The target is a TfoX N-terminal domain-containing protein from Burkholderiaceae.

Target sequence: MATRRPDPFIEHLLELMGPLAARIGPVTAKRMFGGHGLFYDGLMFALVSGGTCYLKADDATRGKFEAEGSEPFRYQSAKREVTMRHYLSLPPAALESPAAMTPWAKLAVEAALRLGNAG

Starting nanobody binder: EVQLVESGGGLVQPGGSLTLSCAASGFTLSDFVNAWYRQAPGKKRELVAGITIRGRTMYADSVKGRFTISRDNAKNSVYLQMNSLRAEDTAVYYCAAMGLGESGEEEITYWGQGTLVTVSS

Backbone model:
């Protein structure tokens, strides 16, 4: 009987990000309200909710995500629907291999730094 | 009260050097990713250098080899050593600390008020 069981999708995402983590340092997951955050050494660059991964994007990278059909993360608060315009869904092809994931995860880390979490 | 206070800005000649300091109060700076940003008149604020919780450093291409970010945890401070300064380095420099709020549910960034660096002949 497992007293704590890692989320298989989160483990898969972390495995796909292994080559990036080998180059820049560890990527970790932290449970957050409604899902998980993915962090590069204290810097949040992704969120996972409802079985979907959303990567941080800014004006410099948003077009690349949109060209793949990515959509912003949306959730229902007590008062209204909230759109988190800086979190865009991971292109499905990125899940196919670590090589496919790496450029997208790298863009997300860079965007997170540029934004300074200002939104 | 949470504060970040930058100091060390000023007027310097091209090729000169300057050290910026950022002192934090009301929170532990090393629990956050720390960074320096700059904003020149009429331009967007841009990342200059960052240092992660475990001390890994990152630099904008325009400053690599010339600028060094460091952190002194005992003084709760982060620094930017700027060497070989150029006119295009003229900007207001801002210190920032990025992380999660106390509830663990929100991303937050604390910002300083900025310190002006002018590189002029």
């Amino acid at each position: 009987m497992a007293t704590r069981r890692p989320d298989p999708f989160i483990e898969h995402l972390l495995e796909l990000m292994g080559p990036l983590a080998a180059r820049i340092g560890p990527v970790t997951a932290k449970r957050m309200f409604g899902g998980h955050g993915l962090f590069y050494d204290g810097l949040m660059f992704a969120l996972v909710s409802g079985g979907t991964c959303y990567l941080k994007a800014d004006d410099a990278t948003r077009g690349k995500f949109e060209a793949e059909g990515s959509e912003p993360f949306r959730y229902q608060s007590a008062k209204r629907e909230v759109t988190m315009r800086h979190y865009l869904s991971l292109p499905p092809a990125a899940l196919e291999s670590p090589a496919a994931m790496t450029p997208w995860a790298k863009l997300a880390v860079e965007a997170a730094l540029r934004l300074g979490n200002a939104g | 009260e949470v504060q970040l206070v930058e100091s060390g800005g000023g007027l310097v000649q091209p090729g000169g050097s300057l050290t910026l300091s950022c002192a934090a109060s009301g929170f532990t700076l090393s629990d956050f990713v720390n960074a320096w940003y700059r904003q020149a008149p009429g331009k967007k604020r841009e990342l200059v250098a960052g240092i992660t919780i475990r001390g890994r450093t990152m630099y904008a291409d325009s400053v690599k080899g010339r600028f060094t970010i460091s952190r002194d945890n005992a003084k709760n401070s982060v620094y930017l050593q700027m060497n070989s300064l150029r006119a295009e380095d003229t900007a207001v420099y801002y210190c920032a600390a990025m992380g999660l709020g106390e509830s663990g549910e929100e991303e937050i960034t604390y910002w300083g008020q900025g310190t002006l660096v002018t590189v002029s002949s």

All structures and outcomes here are computed predictions, and none has been checked by experiment.

## Variant 1

What does M98Q do in the binder's CDR3?

Prediction: It scores below the starting design, which remains the incumbent. Binder M98 rests against target G116, whereas the glutamine variant cannot be placed reliably on the target. A polar amide may be a poor substitute for methionine's nonpolar surface here.

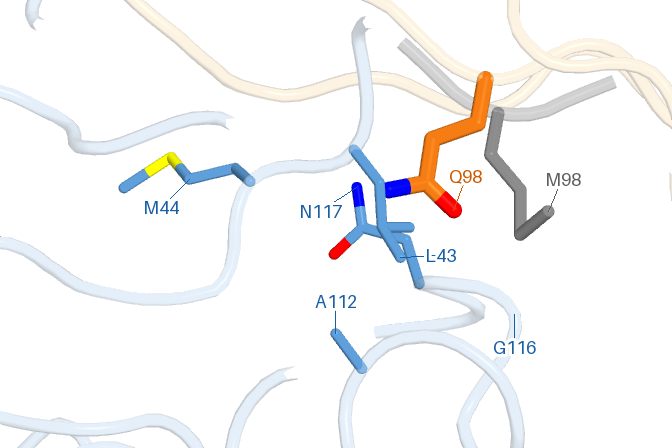
M98Q, with the old side chain gray, the new one orange, and target residues including L43 and G116 blue. Each close-up shows one of several predicted models, with close polar atoms joined by dashes; the text counts only contacts that most of the models share.

## Variant 2

How does R54Y in CDR2 fare?

Prediction: It ranks worse than the incumbent. Binder R54 lies against target loop residues P26 and D41, and its backbone hydrogen-bonds to D41. With tyrosine, no clear binding mode emerges. Perhaps a rigid ring follows these loops less easily than flexible arginine.

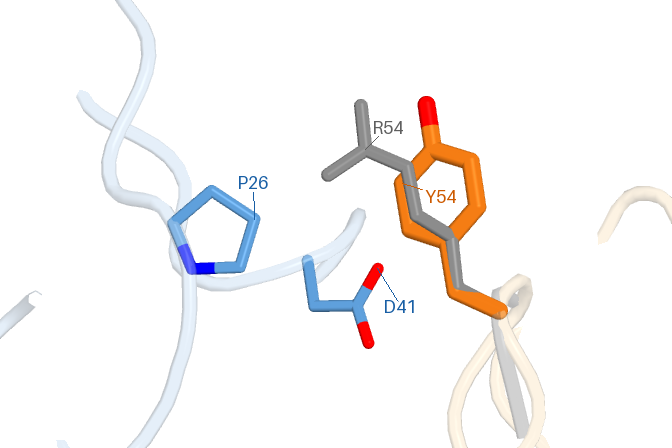
R54Y beside target P26 and D41.

## Variant 3

What happens with G55Q+L100Y+I108L, spanning CDR2 and CDR3?

Prediction: The combination scores below the incumbent. Binder L100 sits against target K30 and F39, while binder G55 and I108 only graze target D41 and N117, respectively. The variant's placement is uncertain, and the effects of the three changes cannot be separated.

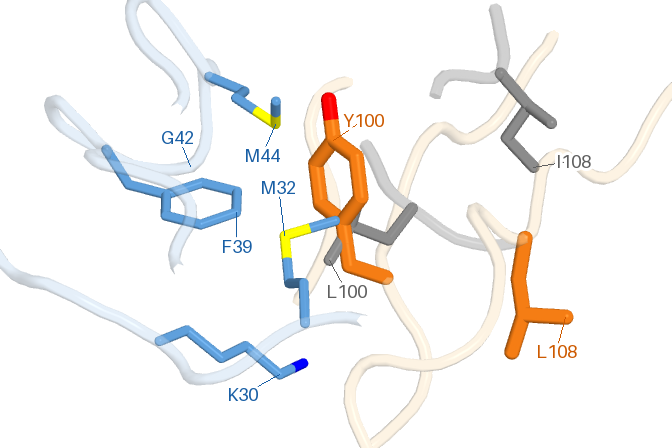
L100Y+I108L, with target K30, M32 and F39.

## Variant 4

Where does T52N in CDR2 rank?

Prediction: It ranks worse. Binder T52 touches target Y40 and D41 and hydrogen-bonds to the latter. Asparagine can form hydrogen bonds too, yet it yields no dependable complex, so threonine's shape or nonpolar methyl group may matter.

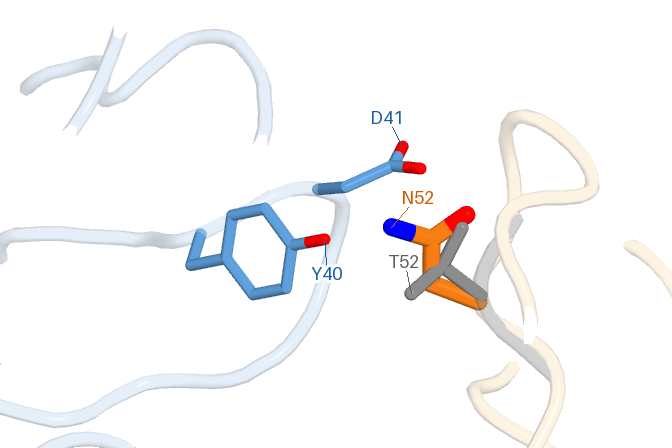
T52N laid onto the earlier pose, near target Y40 and D41.

## Variant 5

What comes of M98Q+T109N in CDR3?

Prediction: The pair scores below the starting design. Both original residues engage target G116, binder M98 by packing and binder T109 by a hydrogen bond to its backbone. The variant has no well-defined position on the target. Since M98Q ranks worse alone, the part played by T109N is unclear.

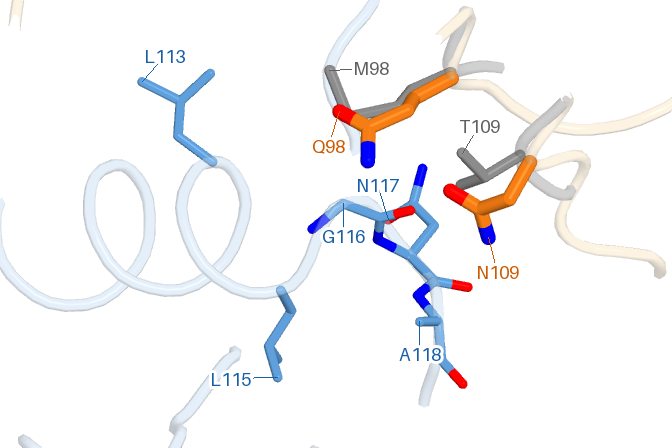
M98Q+T109N laid onto the earlier pose, near target L113, G116 and N117.

## Variant 6

How does R56N in CDR2 compare?

Prediction: It scores above the starting design and becomes the incumbent. Binder R56 simply leans on target I24, while N56 hydrogen-bonds to the backbone of I24 and to target Y40. The short amide seems well placed to meet polar groups at the end of this target helix.

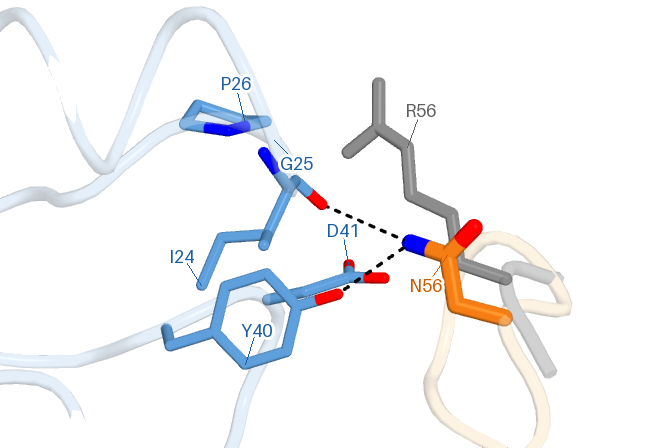
R56N among target I24, G25, Y40 and D41.

## Variant 7

What is the effect of I53S+L100P+T109E across CDR2 and CDR3?

Prediction: This variant ranks far worse. In the incumbent, binder I53 meets target D41 and G42, binder L100 meets target F39, and binder T109 meets target N117. No reliable arrangement replaces these contacts. Proline restricts the backbone and glutamate adds a charge, but no single change can be blamed.

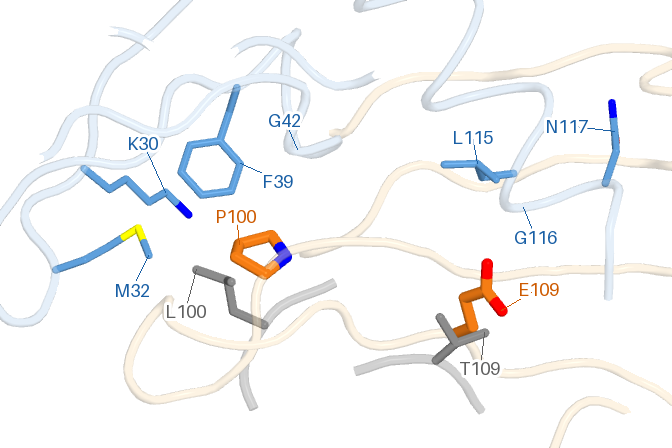
L100P+T109E, with target K30, F39, G116 and N117.

## Variant 8

What about T109Q alone in CDR3?

Prediction: It scores far below the incumbent. Binder T109 nestles against target N117, and with glutamine the binding mode is unresolved. The position may need a compact side chain with threonine's branched shape, which would also fit the combinations carrying T109N and T109E.

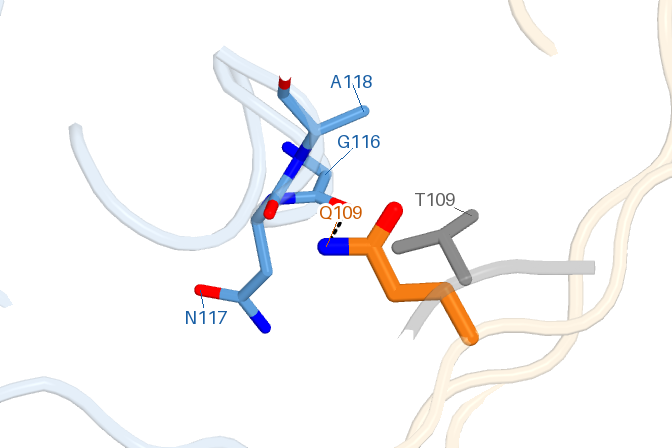
T109Q beside target G116, N117 and A118.

## Variant 9

How does the design respond to F32S in CDR1?

Prediction: It ranks better, and F32S joins R56N in the incumbent. Neither phenylalanine nor serine keeps a steady contact with the target, though binder M58 now touches target Y40. The effect may be indirect, as the contacts at position 32 do not explain it.

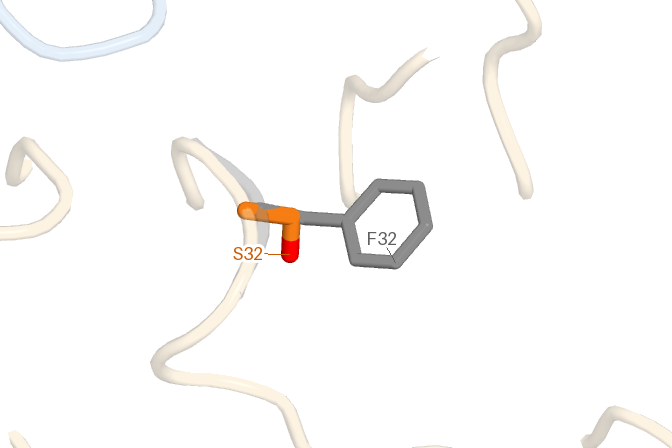
F32S, with no target residue close enough to be drawn.

## Variant 10

What follows from T52F+I53S+M98Y in CDR2 and CDR3?

Prediction: The trio scores above the incumbent and is carried forward. The binder shifts on the target. Its residue 52 leaves target Y40 and D41 for the nonpolar helix residues I24 and V109. Binder I53 had paired backbones with target D41, whereas S53 pairs with target I24 and also hydrogen-bonds to the I24 backbone and to D41. Binder Y98 keeps methionine's contact with target G116 and adds L43 and L113.

Elsewhere, binder V33 takes over the backbone pairing with target D41, and binder K44 loses a salt bridge to target D59. Rings on nonpolar surface and serine among polar groups plausibly work together, but their individual shares are unknown.

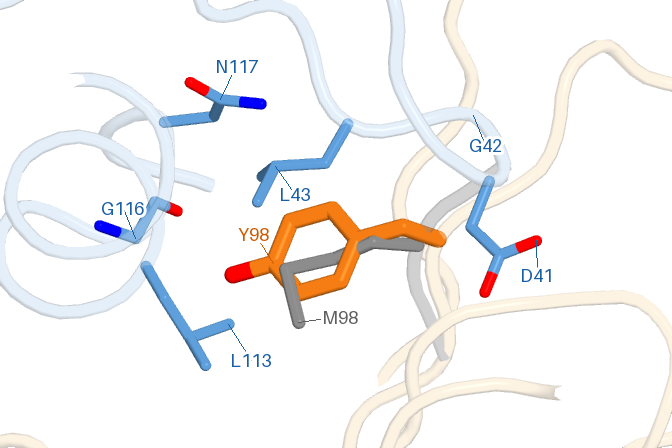
M98Y with the old binder laid onto the new pose, near target L43, L113 and G116.

## Variant 11

Where does Y98D in CDR3 land?

Prediction: It scores far below the incumbent. Binder Y98 covers target L43, L113 and G116, while the aspartate variant finds no convincing fit. Losing the ring and putting a charge beside two leucines is probably costly, in keeping with M98Q.

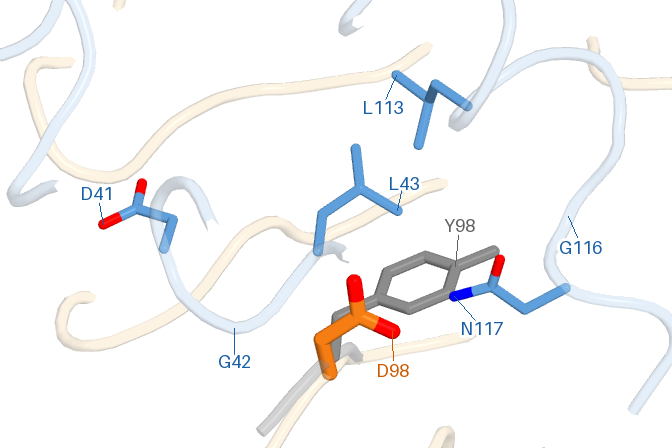
Y98D laid onto the earlier pose, near target L43, L113 and G116.

## Variant 12

What does I108F do in CDR3?

Prediction: It ranks about level with the incumbent and is not kept. Binder I108 has no lasting target contact, and F108 only brushes target G42. Other contacts are traded without apparent net benefit: binder L100 gains target T28 and D41, for example, while binder V33 loses its backbone pairing with D41.

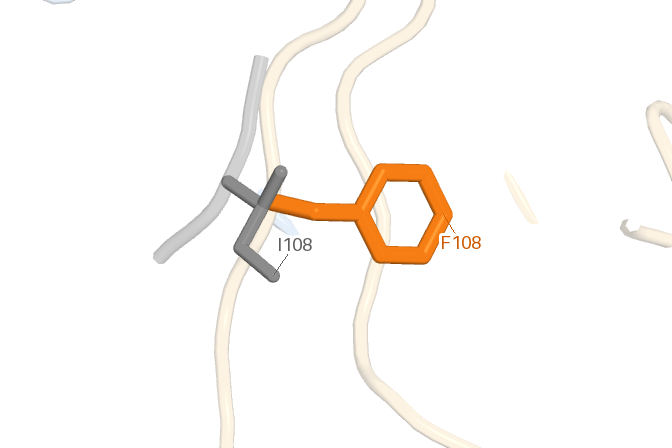
I108F, with no target residue near enough to show.

## Variant 13

How does G50E+N56Y in CDR2 fare?

Prediction: The pair ranks far worse. Binder G50 lightly touches target L113 and binder N56 now rests on target I24, but the variant's contacts are uncertain. Glutamate could bring unwelcome bulk and charge to that leucine, although neither change is tested alone.

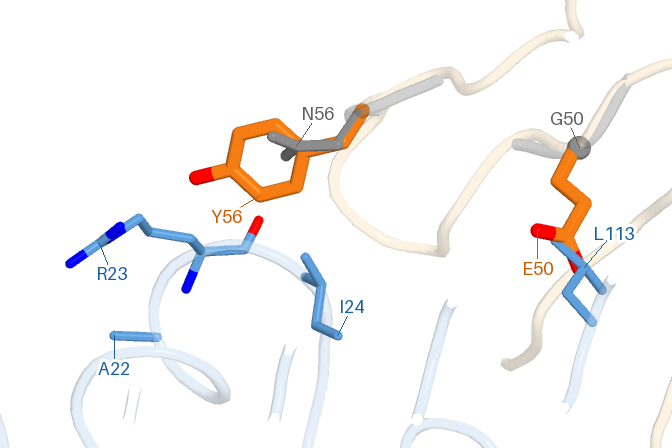
G50E+N56Y laid onto the earlier pose, near target R23, I24 and L113.

## Variant 14

What happens with V33Y+S53Y+L100F, one change in each CDR?

Prediction: Together they score far below the incumbent. Binder V33 and S53 both hydrogen-bond with target D41, S53 also bonds with target I24, and binder L100 lies against target K30, F39 and G42. With three larger rings, no clear complex is predicted. Crowding is plausible, but its source is not isolated.

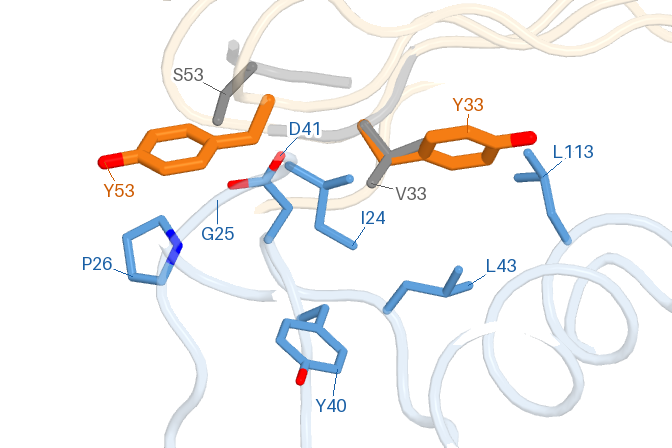
V33Y+S53Y laid onto the earlier pose, near target I24, D41 and L113.

## Variant 15

How does N56F+I108F, in CDR2 and CDR3, compare?

Prediction: It ranks better, and both changes enter the incumbent. Where binder N56 touched only target I24, F56 lies against R23, I24 and K106 and pairs backbones with R23. The ring probably suits isoleucine and the hydrocarbon stems of arginine and lysine. Binder F52 also gains target L43 and L113, although binder V33 and S53 give up some hydrogen bonding.

Binder F108 makes no steady contact, and I108F alone made little difference on the same incumbent, so N56F is the likelier cause.

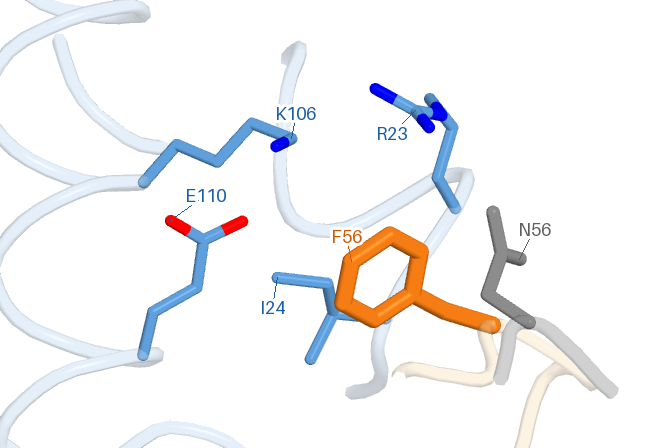
N56F beside target R23, I24, K106 and E110.

## Variant 16

What is the effect of F52T+S53V in CDR2?

Prediction: The variant scores far below the incumbent. Binder F52 spans target I24, L43, V109 and L113, while binder S53 hydrogen-bonds with target I24 and D41. The changes remove the ring at 52 and the hydroxyl at 53, leaving the binder's placement in doubt. Either loss could matter.

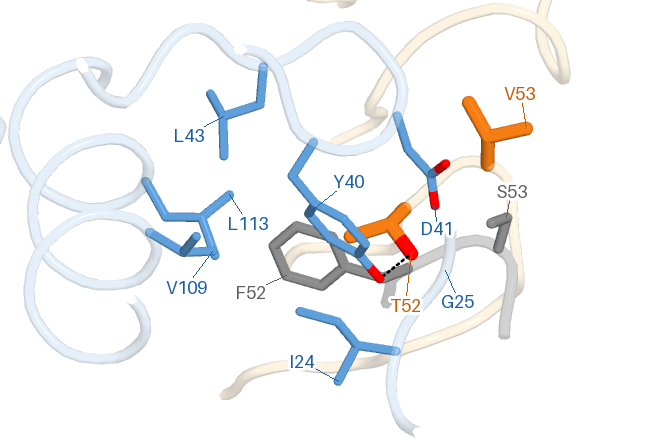
F52T+S53V, with target I24, D41, L43, V109 and L113.

## Variant 17

What comes of Y98F in CDR3?

Prediction: The ranking is essentially unchanged, so tyrosine stays. Either binder residue contacts target L43, L113, G116 and N117. This suggests that the ring does the work and the hydroxyl adds little.

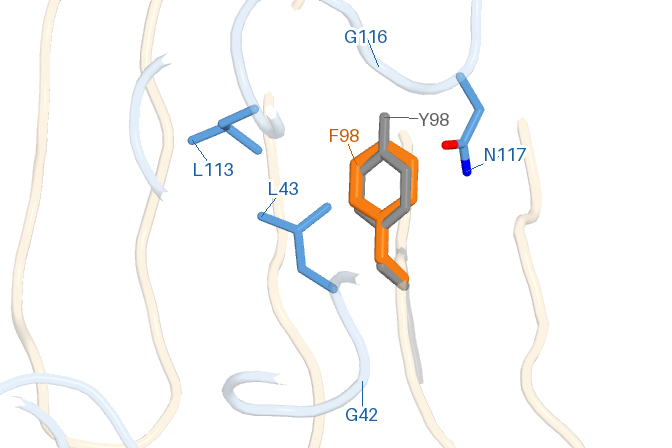
Y98F beside target L43, L113, G116 and N117.

## Variant 18

Where does S53W in CDR2 rank?

Prediction: It ranks far worse, and the incumbent stands. Binder S53 pairs backbones with target I24 and hydrogen-bonds to target D41 through both backbone and side chain. Tryptophan gives no trustworthy fit, probably because it lacks the hydroxyl and is too bulky for this polar niche.

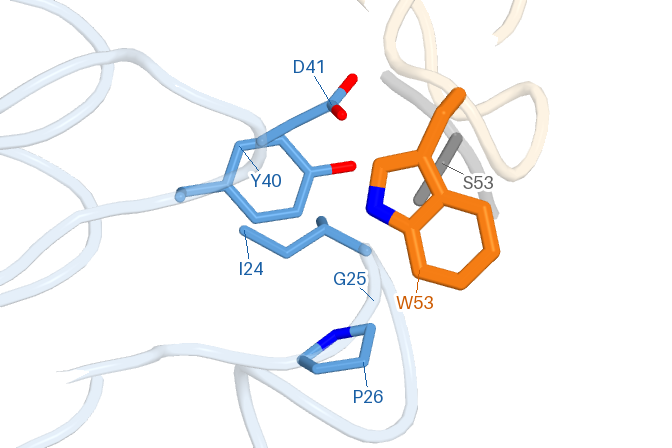
S53W among target I24, G25, P26, Y40 and D41.

## The resulting design

Which design ranks best overall?

Prediction: Variant 15 does, scoring far above the start with a confidently modelled interface. Relative to the starting nanobody, it carries F32S+T52F+I53S+R56F+M98Y+I108F.

Final sequence: EVQLVESGGGLVQPGGSLTLSCAASGFTLSDSVNAWYRQAPGKKRELVAGIFSRGFTMYADSVKGRFTISRDNAKNSVYLQMNSLRAEDTAVYYCAAYGLGESGEEEFTYWGQGTLVTVSS

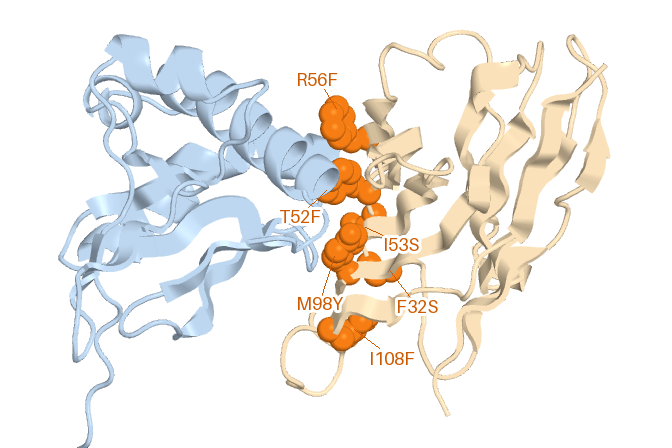
The whole final complex, with the target pale blue, the binder pale orange, and side chains that differ from the start as orange spheres.

## What does this target want from a binder?

The predictions favor aromatic rings over the target's nonpolar patch of I24, L43, V109 and L113. Binder F52 spans that patch, binder F56 extends the contact toward target R23 and K106, and tyrosine or phenylalanine at binder position 98 extends it toward target G116 and N117. Alongside these rings, they favor a small polar residue at binder position 53, where serine links target I24 and D41.

Around this core, binder framework residues Y37 and L47 meet target L113, binder L100 rests on target F39, binder E107 forms a salt bridge with target K30, and binder T109 hydrogen-bonds to target N117. Serine is favored over phenylalanine at binder position 32, for reasons that remain unclear.

In the binder, the predictions argue against glutamine or aspartate at 98 and a bulky ring at 53. Before the shift in binding position, they also disfavor asparagine at 52, tyrosine at 54 and glutamine at 109.